# Design review: a nanobody against a Patescibacteria nucleotidyltransferase domain protein

The target is a polymerase beta nucleotidyltransferase domain-containing protein from the Patescibacteria group.

Target sequence: MNIRTPIELTQPDNELLTPLPIEALILFGSHAQNVASEWSDYDIAVLVKSNLSKQQRKQIYDKVYDLVSKKINRLVDIDIVFLPEAPMELQNHVAKYGKVLYEQNAQVFPRFRESVMRNYADFAPLRQIFQNATLARITP

Starting nanobody, numbered sequentially along the chain: QVQLQESGGGLVQAGGSLRLSCAASGNISPGNPMGWYRQAPGKEREFVAGILLTVTKYADSVKGRFTISRDNAKNTVYLQMNSLKPEDTAVYYCAALDVEEDLFYWGQGTQVTVSS

Co-folded model of the target and the binder:
């Protein structure tokens, strides 16, 4: 086995996800980067369409958790985060190192990656302004 | 949740002036940088100006012509655009970075058209 506990979704698994407002499921963190131990948590990003209610998020959370837990057959934590409402550095990490478990179509993850990378780069001038303002307060 | 609303765009003759405003709603503090970007037809969005406290930054193409300012009490950032040129024609977007939550925000944009 190339990965200690790989997650692969089958066509029947995909069919359970298709009715949900989920654009993609993406594995990230230590398991996606092949540095996980047997006790490492599974980090799952759920790319959703905007404007979901708290109840819709809980329903999606529960269904994704159940699906993923059946695949790993182990008592480890599954951490689920929702995109795009996650911190920019986390989204950039998912875009750079994430492995797609499910996507509605082949353009979902590439478009997400392009959008995240573009926004991350676009905000470099504002990050620089923050850094310079912080330095001005500390170093006269 | 933060929302940014731009205003002040329009049609102006070359050499004229416009003042853009961006009102921020929600919990964005004065300790977070805000700025302006623009996107001309067929081009990528580019940084124009940004501000936090006394620190400002400008794109080279607008230095000396554009001035950014901020009214923290009104949670509003302004872009004074003087000596406008046809190449300044673009949709201007307000942007904000919440550094504590690591979140970014874009406004919907306001059109600026500079006729020759």
């Amino acid at each position: 086995m190339n990965i200690r506990t790989p997650i692969e979704l089958t066509q029947p698994d995909n069919e359970l996800l298709t009715p949900l407002p989920i654009e993609a499921l993406i594995l990230f963190g230590s398991h996606a980067q092949n540095v996980a131990s047997e006790w490492s948590d599974y980090d799952i990003a759920v790319l959703v369409k905007s404007n979901l209610s708290k109840q819709q998020r809980k329903q999606i959370y529960d269904k994704v958790y159940d699906l993923v837990s059946k695949k790993i057959n182990r008592l480890v934590d599954i951490d689920i985060v929702f995109l795009p409402e996650a911190p920019m550095e986390l989204q950039n990490h998912v875009a750079k190192y994430g492995k797609v478990l499910y996507e509605q179509n082949a353009q979902v993850f590439p478009r997400f990656r392009e959008s995240v990378m573009r926004n991350y780069a676009d905000f470099a001038p504002l990050r620089q302004i923050f850094q310079n303002a912080t330095l001005a307060r500390i170093t006269p | 949740q933060v929302q940014l609303q731009e205003s002040g765009g329009g049609l102006v003759q070359a050499g004229g002036s416009l003042r853009l405003s961006c009102a921020a709603s929600g919990n964005i503090s004065p300790g977070n940088p805000m700025g302006w970007y623009r996107q001309a037809p067929g081009k990528e969005r580019e940084f124009v100006a940004g501000i936090l406290l006394t620190v400002t930054k400008y794109a080279d193409s607008v230095k000396g012509r554009f001035t950014i300012s901020r009214d923290n009490a009104k949670n509003t950032v302004y872009l004074q655009m003087n000596s406008l040129k046809p190449e300044d024609t673009a949709v201007y977007y307000c942007a904000a970075l919440d550094v504590e939550e690591d979140l970014f925000y874009w406004g919907q944009g306001t059109q600026v058209t500079v006729s020759s």

All structures and binding outcomes here are computed, and none has been tested experimentally.

## Round 1: Gly50Leu

Against the starting design, the first parent, Gly50Leu is predicted to leave binding about unchanged. This CDR2 glycine only grazes target Leu126 and Ile129, while leucine packs against both and against Pro125. Other contacts come and go, with binder Pro33 losing target Phe130, which may offset the added packing. Gly50 stays.

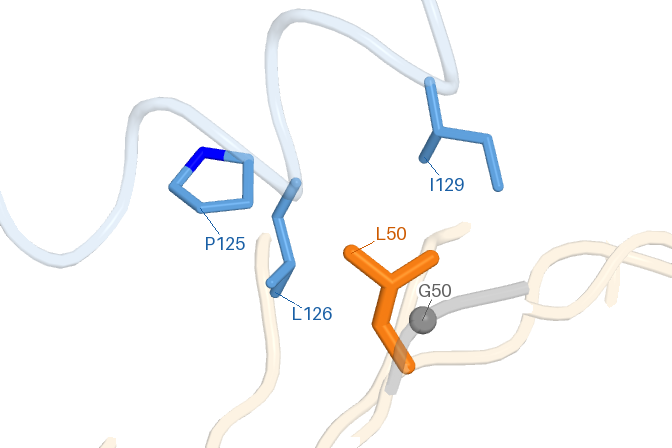
Gly50Leu beside target Pro125, Leu126 and Ile129, with the old side chain gray, the new one orange and target residues blue. Throughout, dashed lines are the polar contacts of just the one model drawn; the text goes by what most predictions agree on, which may be fewer bonds.

## Round 2: Leu97Trp

Where Leu97Trp is made, predicted affinity climbs above the parent's. The CDR3 leucine rests on target Phe123, Leu126 and Arg127; tryptophan keeps these and reaches Phe130. Its broad ring probably covers this largely hydrophobic helical face more fully. Nearby, binder Phe104 gains target Tyr120, while binder Asp102 stops packing against target Glu89. Trp97 is carried forward.

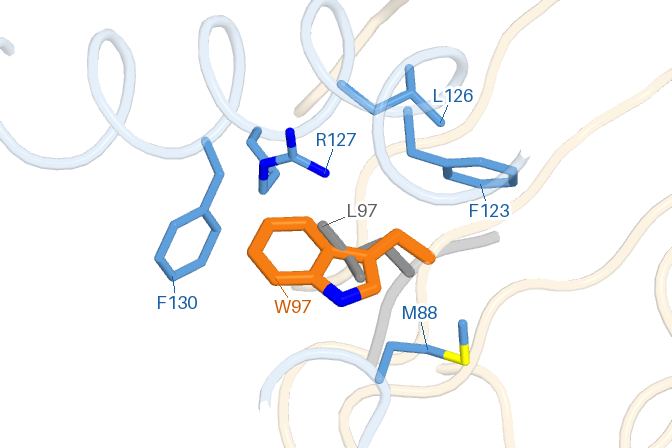
Leu97Trp with target Phe123, Leu126, Arg127 and Phe130.

## Round 3: Lys57Ser + Asp102Arg

After Lys57Ser + Asp102Arg, the binder is expected to show a large loss in affinity relative to the parent. In CDR2, serine keeps target Ile129 but gives up Pro125 and a hydrogen bond to Gln128. In CDR3, arginine trades aspartate's side-chain hydrogen bonds to the backbone of target Met88 and Glu89 for a salt bridge with Glu89. That may be a poor trade, though this round cannot separate the substitutions. Neither is kept.

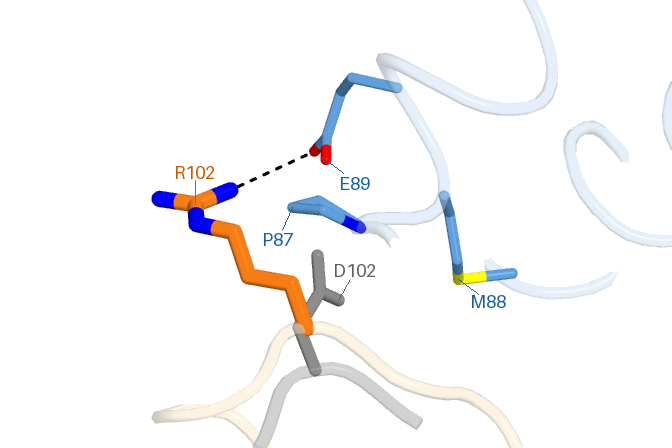
Asp102Arg beside target Pro87, Met88 and Glu89.

## Round 4: Pro33Val + Leu103Ile

Set against the parent, the Pro33Val + Leu103Ile variant has inferior predicted binding. In CDR1, valine retains proline's contact with target Leu126 but exchanges Phe130 for Ile129. In CDR3, Leu103 skims target Glu85, Ala86 and Met88, whereas isoleucine makes no consistent contact. Either change could be responsible, and both are dropped.

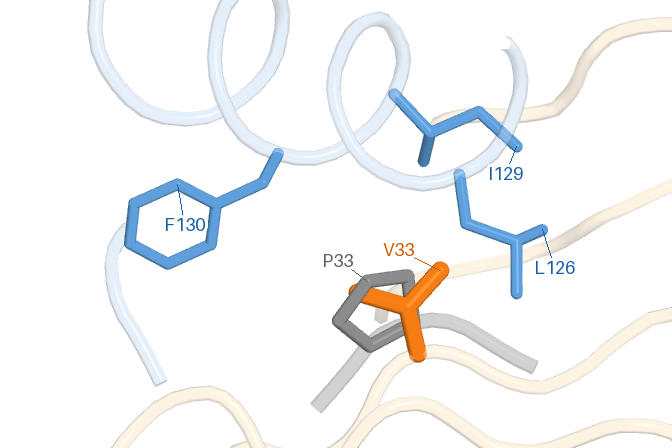
Pro33Val with target Leu126, Ile129 and Phe130.

## Round 5: Ile51Thr + Asp102Ala

As for Ile51Thr + Asp102Ala, the modeled binder ends up binding far worse than the parent. CDR2 position 51 hardly meets target Ile129 with either residue. Alanine at 102 loses the hydrogen bonds to target Met88 and Glu89, making it the likelier cause. The binder's framework also loses Arg45's salt bridge to target Asp122 and Trp106's hydrogen bond to target Asn119. The parent stands.

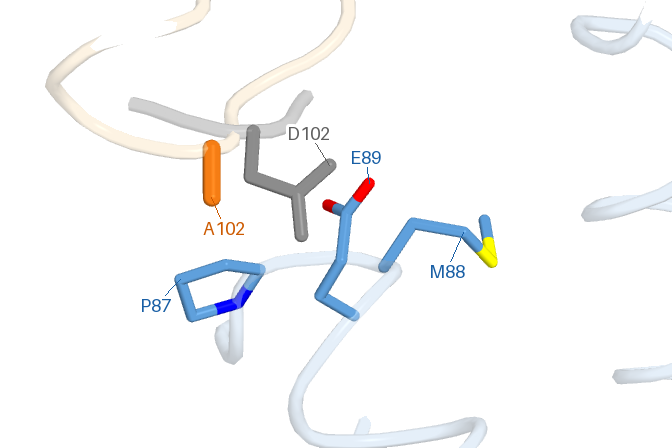
Asp102Ala beside target Pro87, Met88 and Glu89.

## Round 6: Gly35Asp + Leu52Phe

With Gly35Asp + Leu52Phe on the binder, computed affinity falls far below the parent's. In the parent, Gly35 lies at the edge of target Leu126, and Leu52 sits against target Phe130 and Ala133. The variant cannot be placed reliably, so no new contacts explain the loss. A charge near a hydrophobic surface or crowding by the ring could contribute. The pair is discarded.

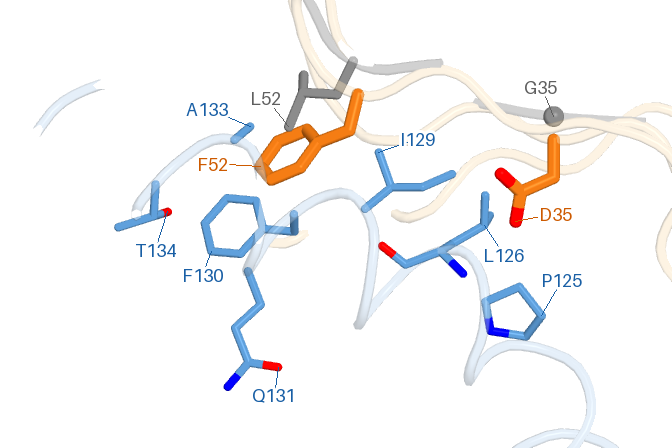
Gly35Asp + Leu52Phe laid onto the parent's pose, near target Leu126, Ile129, Phe130 and Ala133.

## Round 7: Gly50Met + Leu103Tyr

Against the parent, Gly50Met + Leu103Tyr is predicted to make a much poorer binder. Both original residues touch the target only lightly, binder Gly50 at the helix and binder Leu103 around the loop. The replacements are bulkier, but the modeled binding mode is too uncertain to show whether either crowds the interface. Neither goes forward.

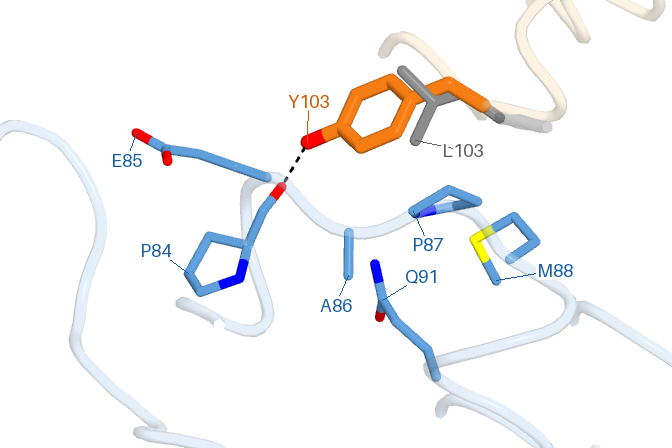
Leu103Tyr with target Pro84 through Met88 and Gln91.

## Round 8: Leu52Val

Where Leu52Val is made, predicted affinity is roughly preserved. The shorter CDR2 side chain keeps target Phe130 and contacts Ile129 in place of Ala133. One hydrophobic contact seems to compensate for another, and the parent keeps Leu52.

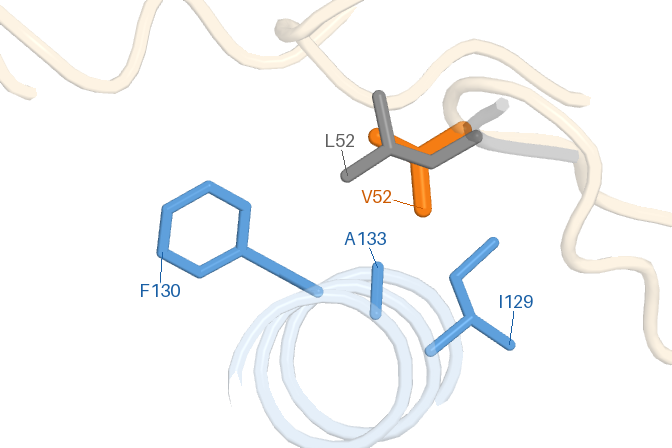
Leu52Val with target Ile129, Phe130 and Ala133.

## Round 9: Asp102Leu

After Asp102Leu, the binder is expected to show far lower affinity than the parent. Leucine is close to aspartate in size, but its side chain cannot hydrogen-bond to the backbone of target Met88 and Glu89. Losing those bonds is a plausible cause, although the variant has no dependable pose to confirm it. Asp102 stays.

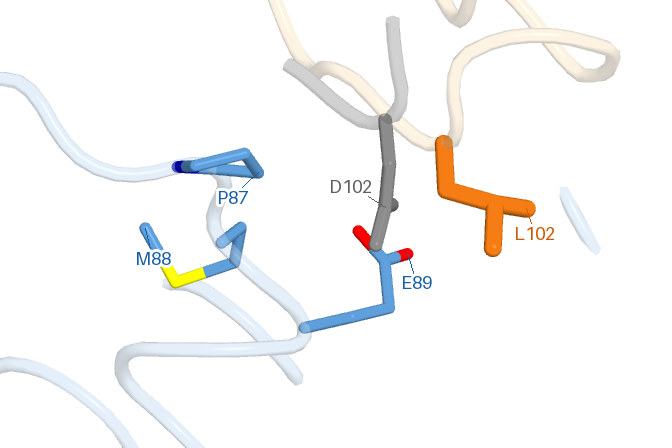
Asp102Leu with target Pro87, Met88 and Glu89.

## Round 10: Phe104Ile

The Phe104Ile variant, compared with the parent, is computed to bind less well. The CDR3 ring contacts target Met88, Asn119, Tyr120 and Phe123; isoleucine retains only Met88 and Phe123. Binder Arg45 and Trp106 also lose their links to target Asp122 and Asn119. The ring may both fill this site and help seat the neighboring framework, and it is retained.

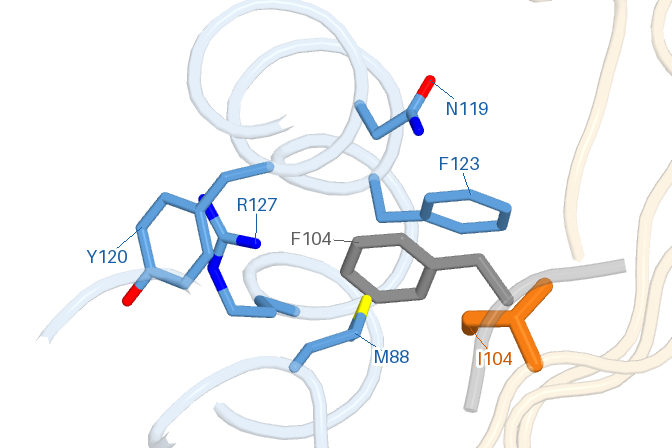
Phe104Ile among target Met88, Asn119, Tyr120 and Phe123.

## Round 11: Leu103Gln

As for Leu103Gln, the binder is predicted to end up binding better than the parent. Leucine merely brushes the target loop, while glutamine hydrogen-bonds to the backbone of target Glu85 and Ala86. An amide appears to suit this polar backbone better than a hydrocarbon does, even though binder Arg45 loses its salt bridge to target Asp122. Gln103 joins Trp97 in the parent.

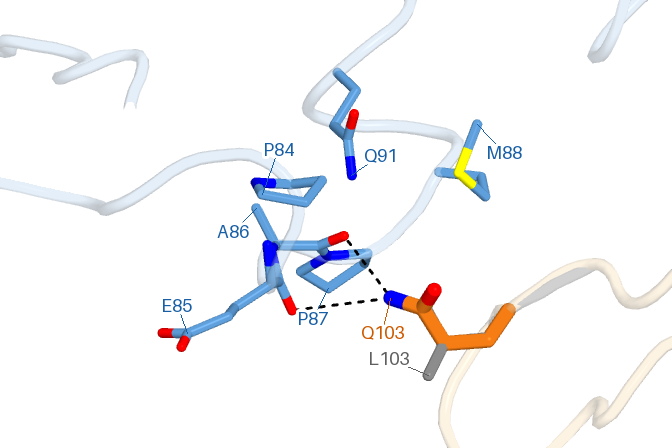
Leu103Gln beside target Glu85, Ala86 and their neighbors.

## Round 12: Glu101Met

With Glu101Met on the binder, computed affinity about matches the parent's. Both residues make only glancing contact with target Pro87, suggesting that this CDR3 side chain contributes little whether charged or hydrophobic. Glu101 remains.

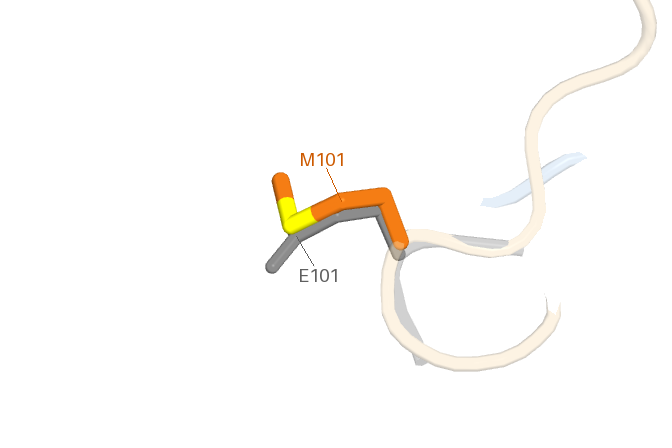
Glu101Met, with no target residue close enough to be drawn.

## Round 13: Asp102Leu + Tyr105Trp

Against the parent, Asp102Leu + Tyr105Trp is predicted to leave a far weaker binder. Leucine again removes the carboxylate that holds the target backbone, while binder Tyr105 scarcely reaches target Phe123 to begin with. No reliable pose emerges. Asp102Leu alone causes a large predicted loss in round 9, so little can be concluded about Trp105. Both are dropped.

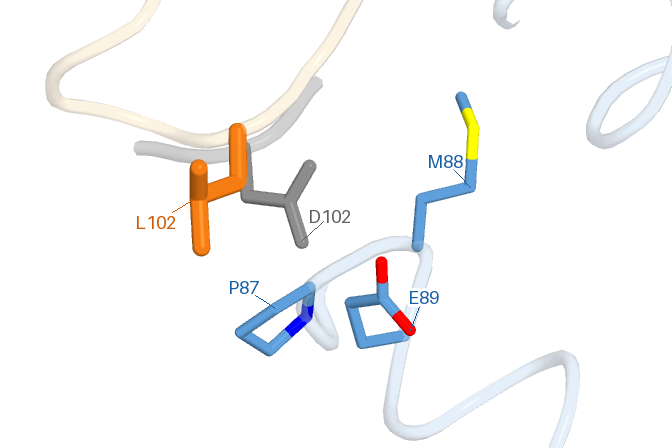
Asp102Leu near target Pro87, Met88 and Glu89.

## Round 14: Asp102Tyr

Where Asp102Tyr is made, predicted affinity drops steeply from the parent's. Tyrosine removes a negative charge close to target Glu89, but packs only against target Pro87 and loses the hydrogen bonds to Met88 and Glu89. Binder Phe104 also loses target Tyr120. Any relief from repulsion appears too small to cover these losses, so the parent is unchanged.

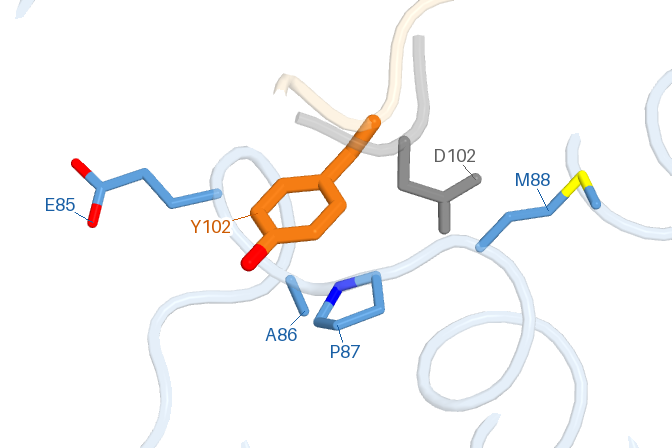
Asp102Tyr with the parent laid onto the new pose, beside target Glu85 through Met88.

## Round 15: Asp102Asn

After Asp102Asn, the binder is expected to lose much of the parent's affinity. Asparagine has nearly the same shape and still rests on target Pro87 and Met88, yet the hydrogen bonds disappear. Binder Gln103 also loses its bond to target Ala86, and binder Phe104 its contact with target Tyr120.

Target Met88 and Glu89 begin a helix, where free backbone NH groups typically favor a negatively charged acceptor. Aspartate probably caps this helix end, which would explain why every replacement tried fares badly. It stays in the parent.

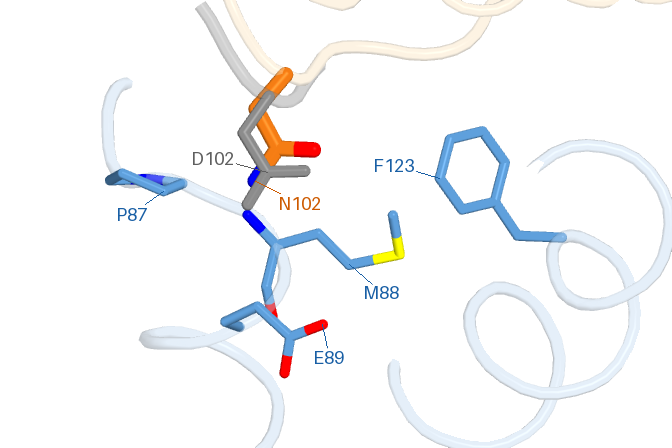
Asp102Asn with target Pro87, Met88, Glu89 and Phe123.

## Round 16: Lys57Ser

Set against the parent, the Lys57Ser variant is practically indistinguishable in predicted binding. Serine keeps target Ile129 and loses Pro125, a contact that seems dispensable here. This points to Asp102Arg as the main cause of the loss in round 3, although the parent has since changed. Lys57 is retained.

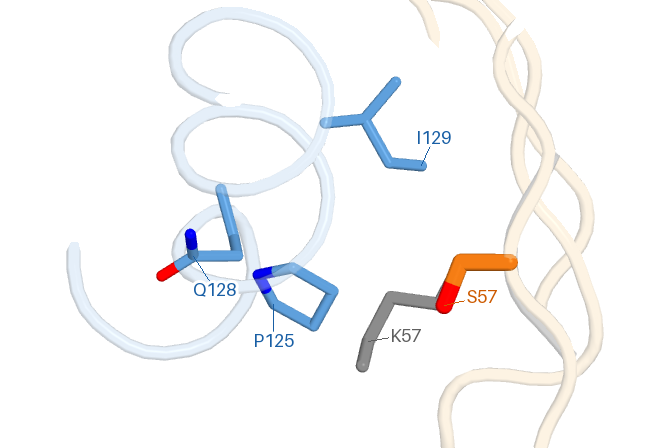
Lys57Ser beside target Pro125, Gln128 and Ile129.

## Round 17: Trp97Glu

As for Trp97Glu, the modeled binder ends up binding worse than the parent. Glutamate keeps target Phe123 but loses Leu126, Arg127 and Phe130, and forms no salt bridge with that arginine. Binder Arg45 regains its bridge to target Asp122 without making up the difference. Broad nonpolar coverage appears to be what counts here, and Trp97 stays.

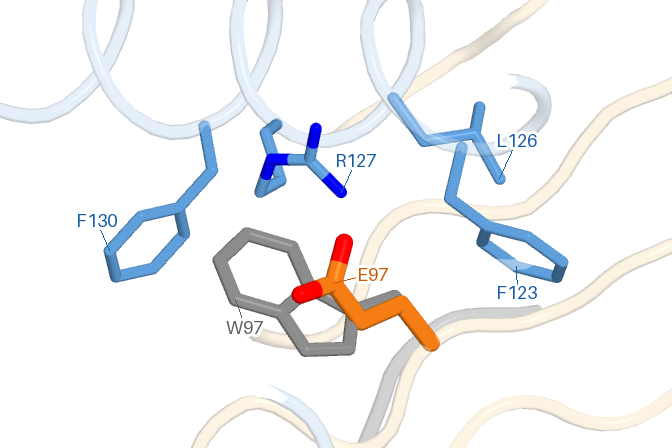
Trp97Glu with target Phe123, Leu126, Arg127 and Phe130.

## Round 18: Gly31Ser + Phe104Tyr

With Gly31Ser + Phe104Tyr on the binder, computed affinity increases over the parent's. CDR1 position 31 only grazes target Phe130 before and after. Tyrosine preserves the ring's contacts with target Met88, Asn119, Tyr120 and Phe123 and adds a hydrogen bond to Arg127. Binder Arg45 recovers its salt bridge to target Asp122, and the charge of binder Asp102 no longer lies close to that of target Glu89. Tyrosine is the likelier contributor, but neither substitution is tested alone. Both are kept.

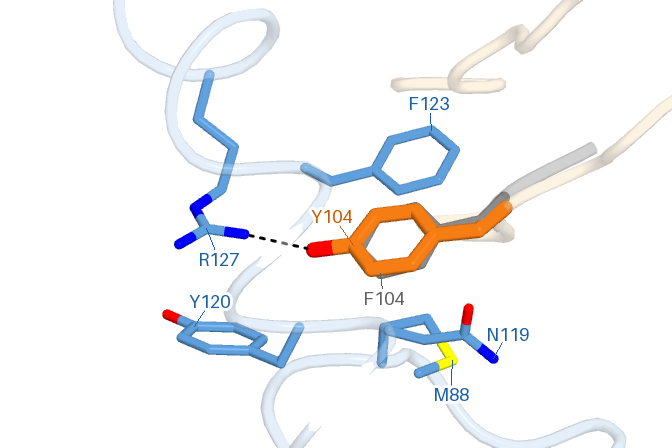
Phe104Tyr among target Met88, Asn119, Tyr120, Phe123 and Arg127.

## Gly31Ser + Leu97Trp + Leu103Gln + Phe104Tyr

The best design carries these four substitutions. It is predicted to bind far better than the starting nanobody, with a confidently modeled interface.

Final sequence: QVQLQESGGGLVQAGGSLRLSCAASGNISPSNPMGWYRQAPGKEREFVAGILLTVTKYADSVKGRFTISRDNAKNTVYLQMNSLKPEDTAVYYCAAWDVEEDQYYWGQGTQVTVSS

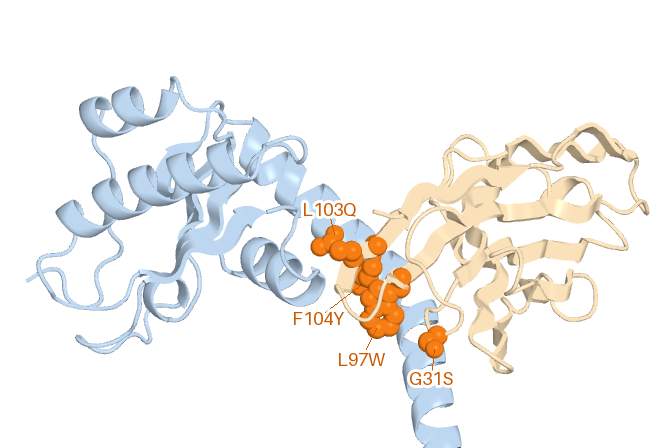
The final complex, with the target pale blue, the binder pale orange and side chains that differ from the start as orange spheres.

## What this target wants from a binder

The predictions favor a CDR3 that combines aromatic packing with hydrogen bonds to the target's backbone. They prefer aspartate at binder position 102 for the helix start at target Met88 and Glu89, and glutamine at 103 for the preceding loop. Position 97 does best with tryptophan spanning target Phe123 to Phe130. Position 104 favors an aromatic ring, with tyrosine also bonding to target Arg127. Binder framework residues Tyr37, Arg45, Phe47 and Trp106 support the interface around target Asp122 and Pro125, though none is varied.

The predictions argue most strongly against replacing binder Asp102, even with asparagine or with a positive charge that pairs with target Glu89. They also disfavor giving up the rings at 97 and 104. Gly50Leu, Leu52Val, Lys57Ser and Glu101Met are each tolerated without clear gain. Pro33Val + Leu103Ile, Gly35Asp + Leu52Phe and Gly50Met + Leu103Tyr are disfavored as pairs, with their individual effects unresolved.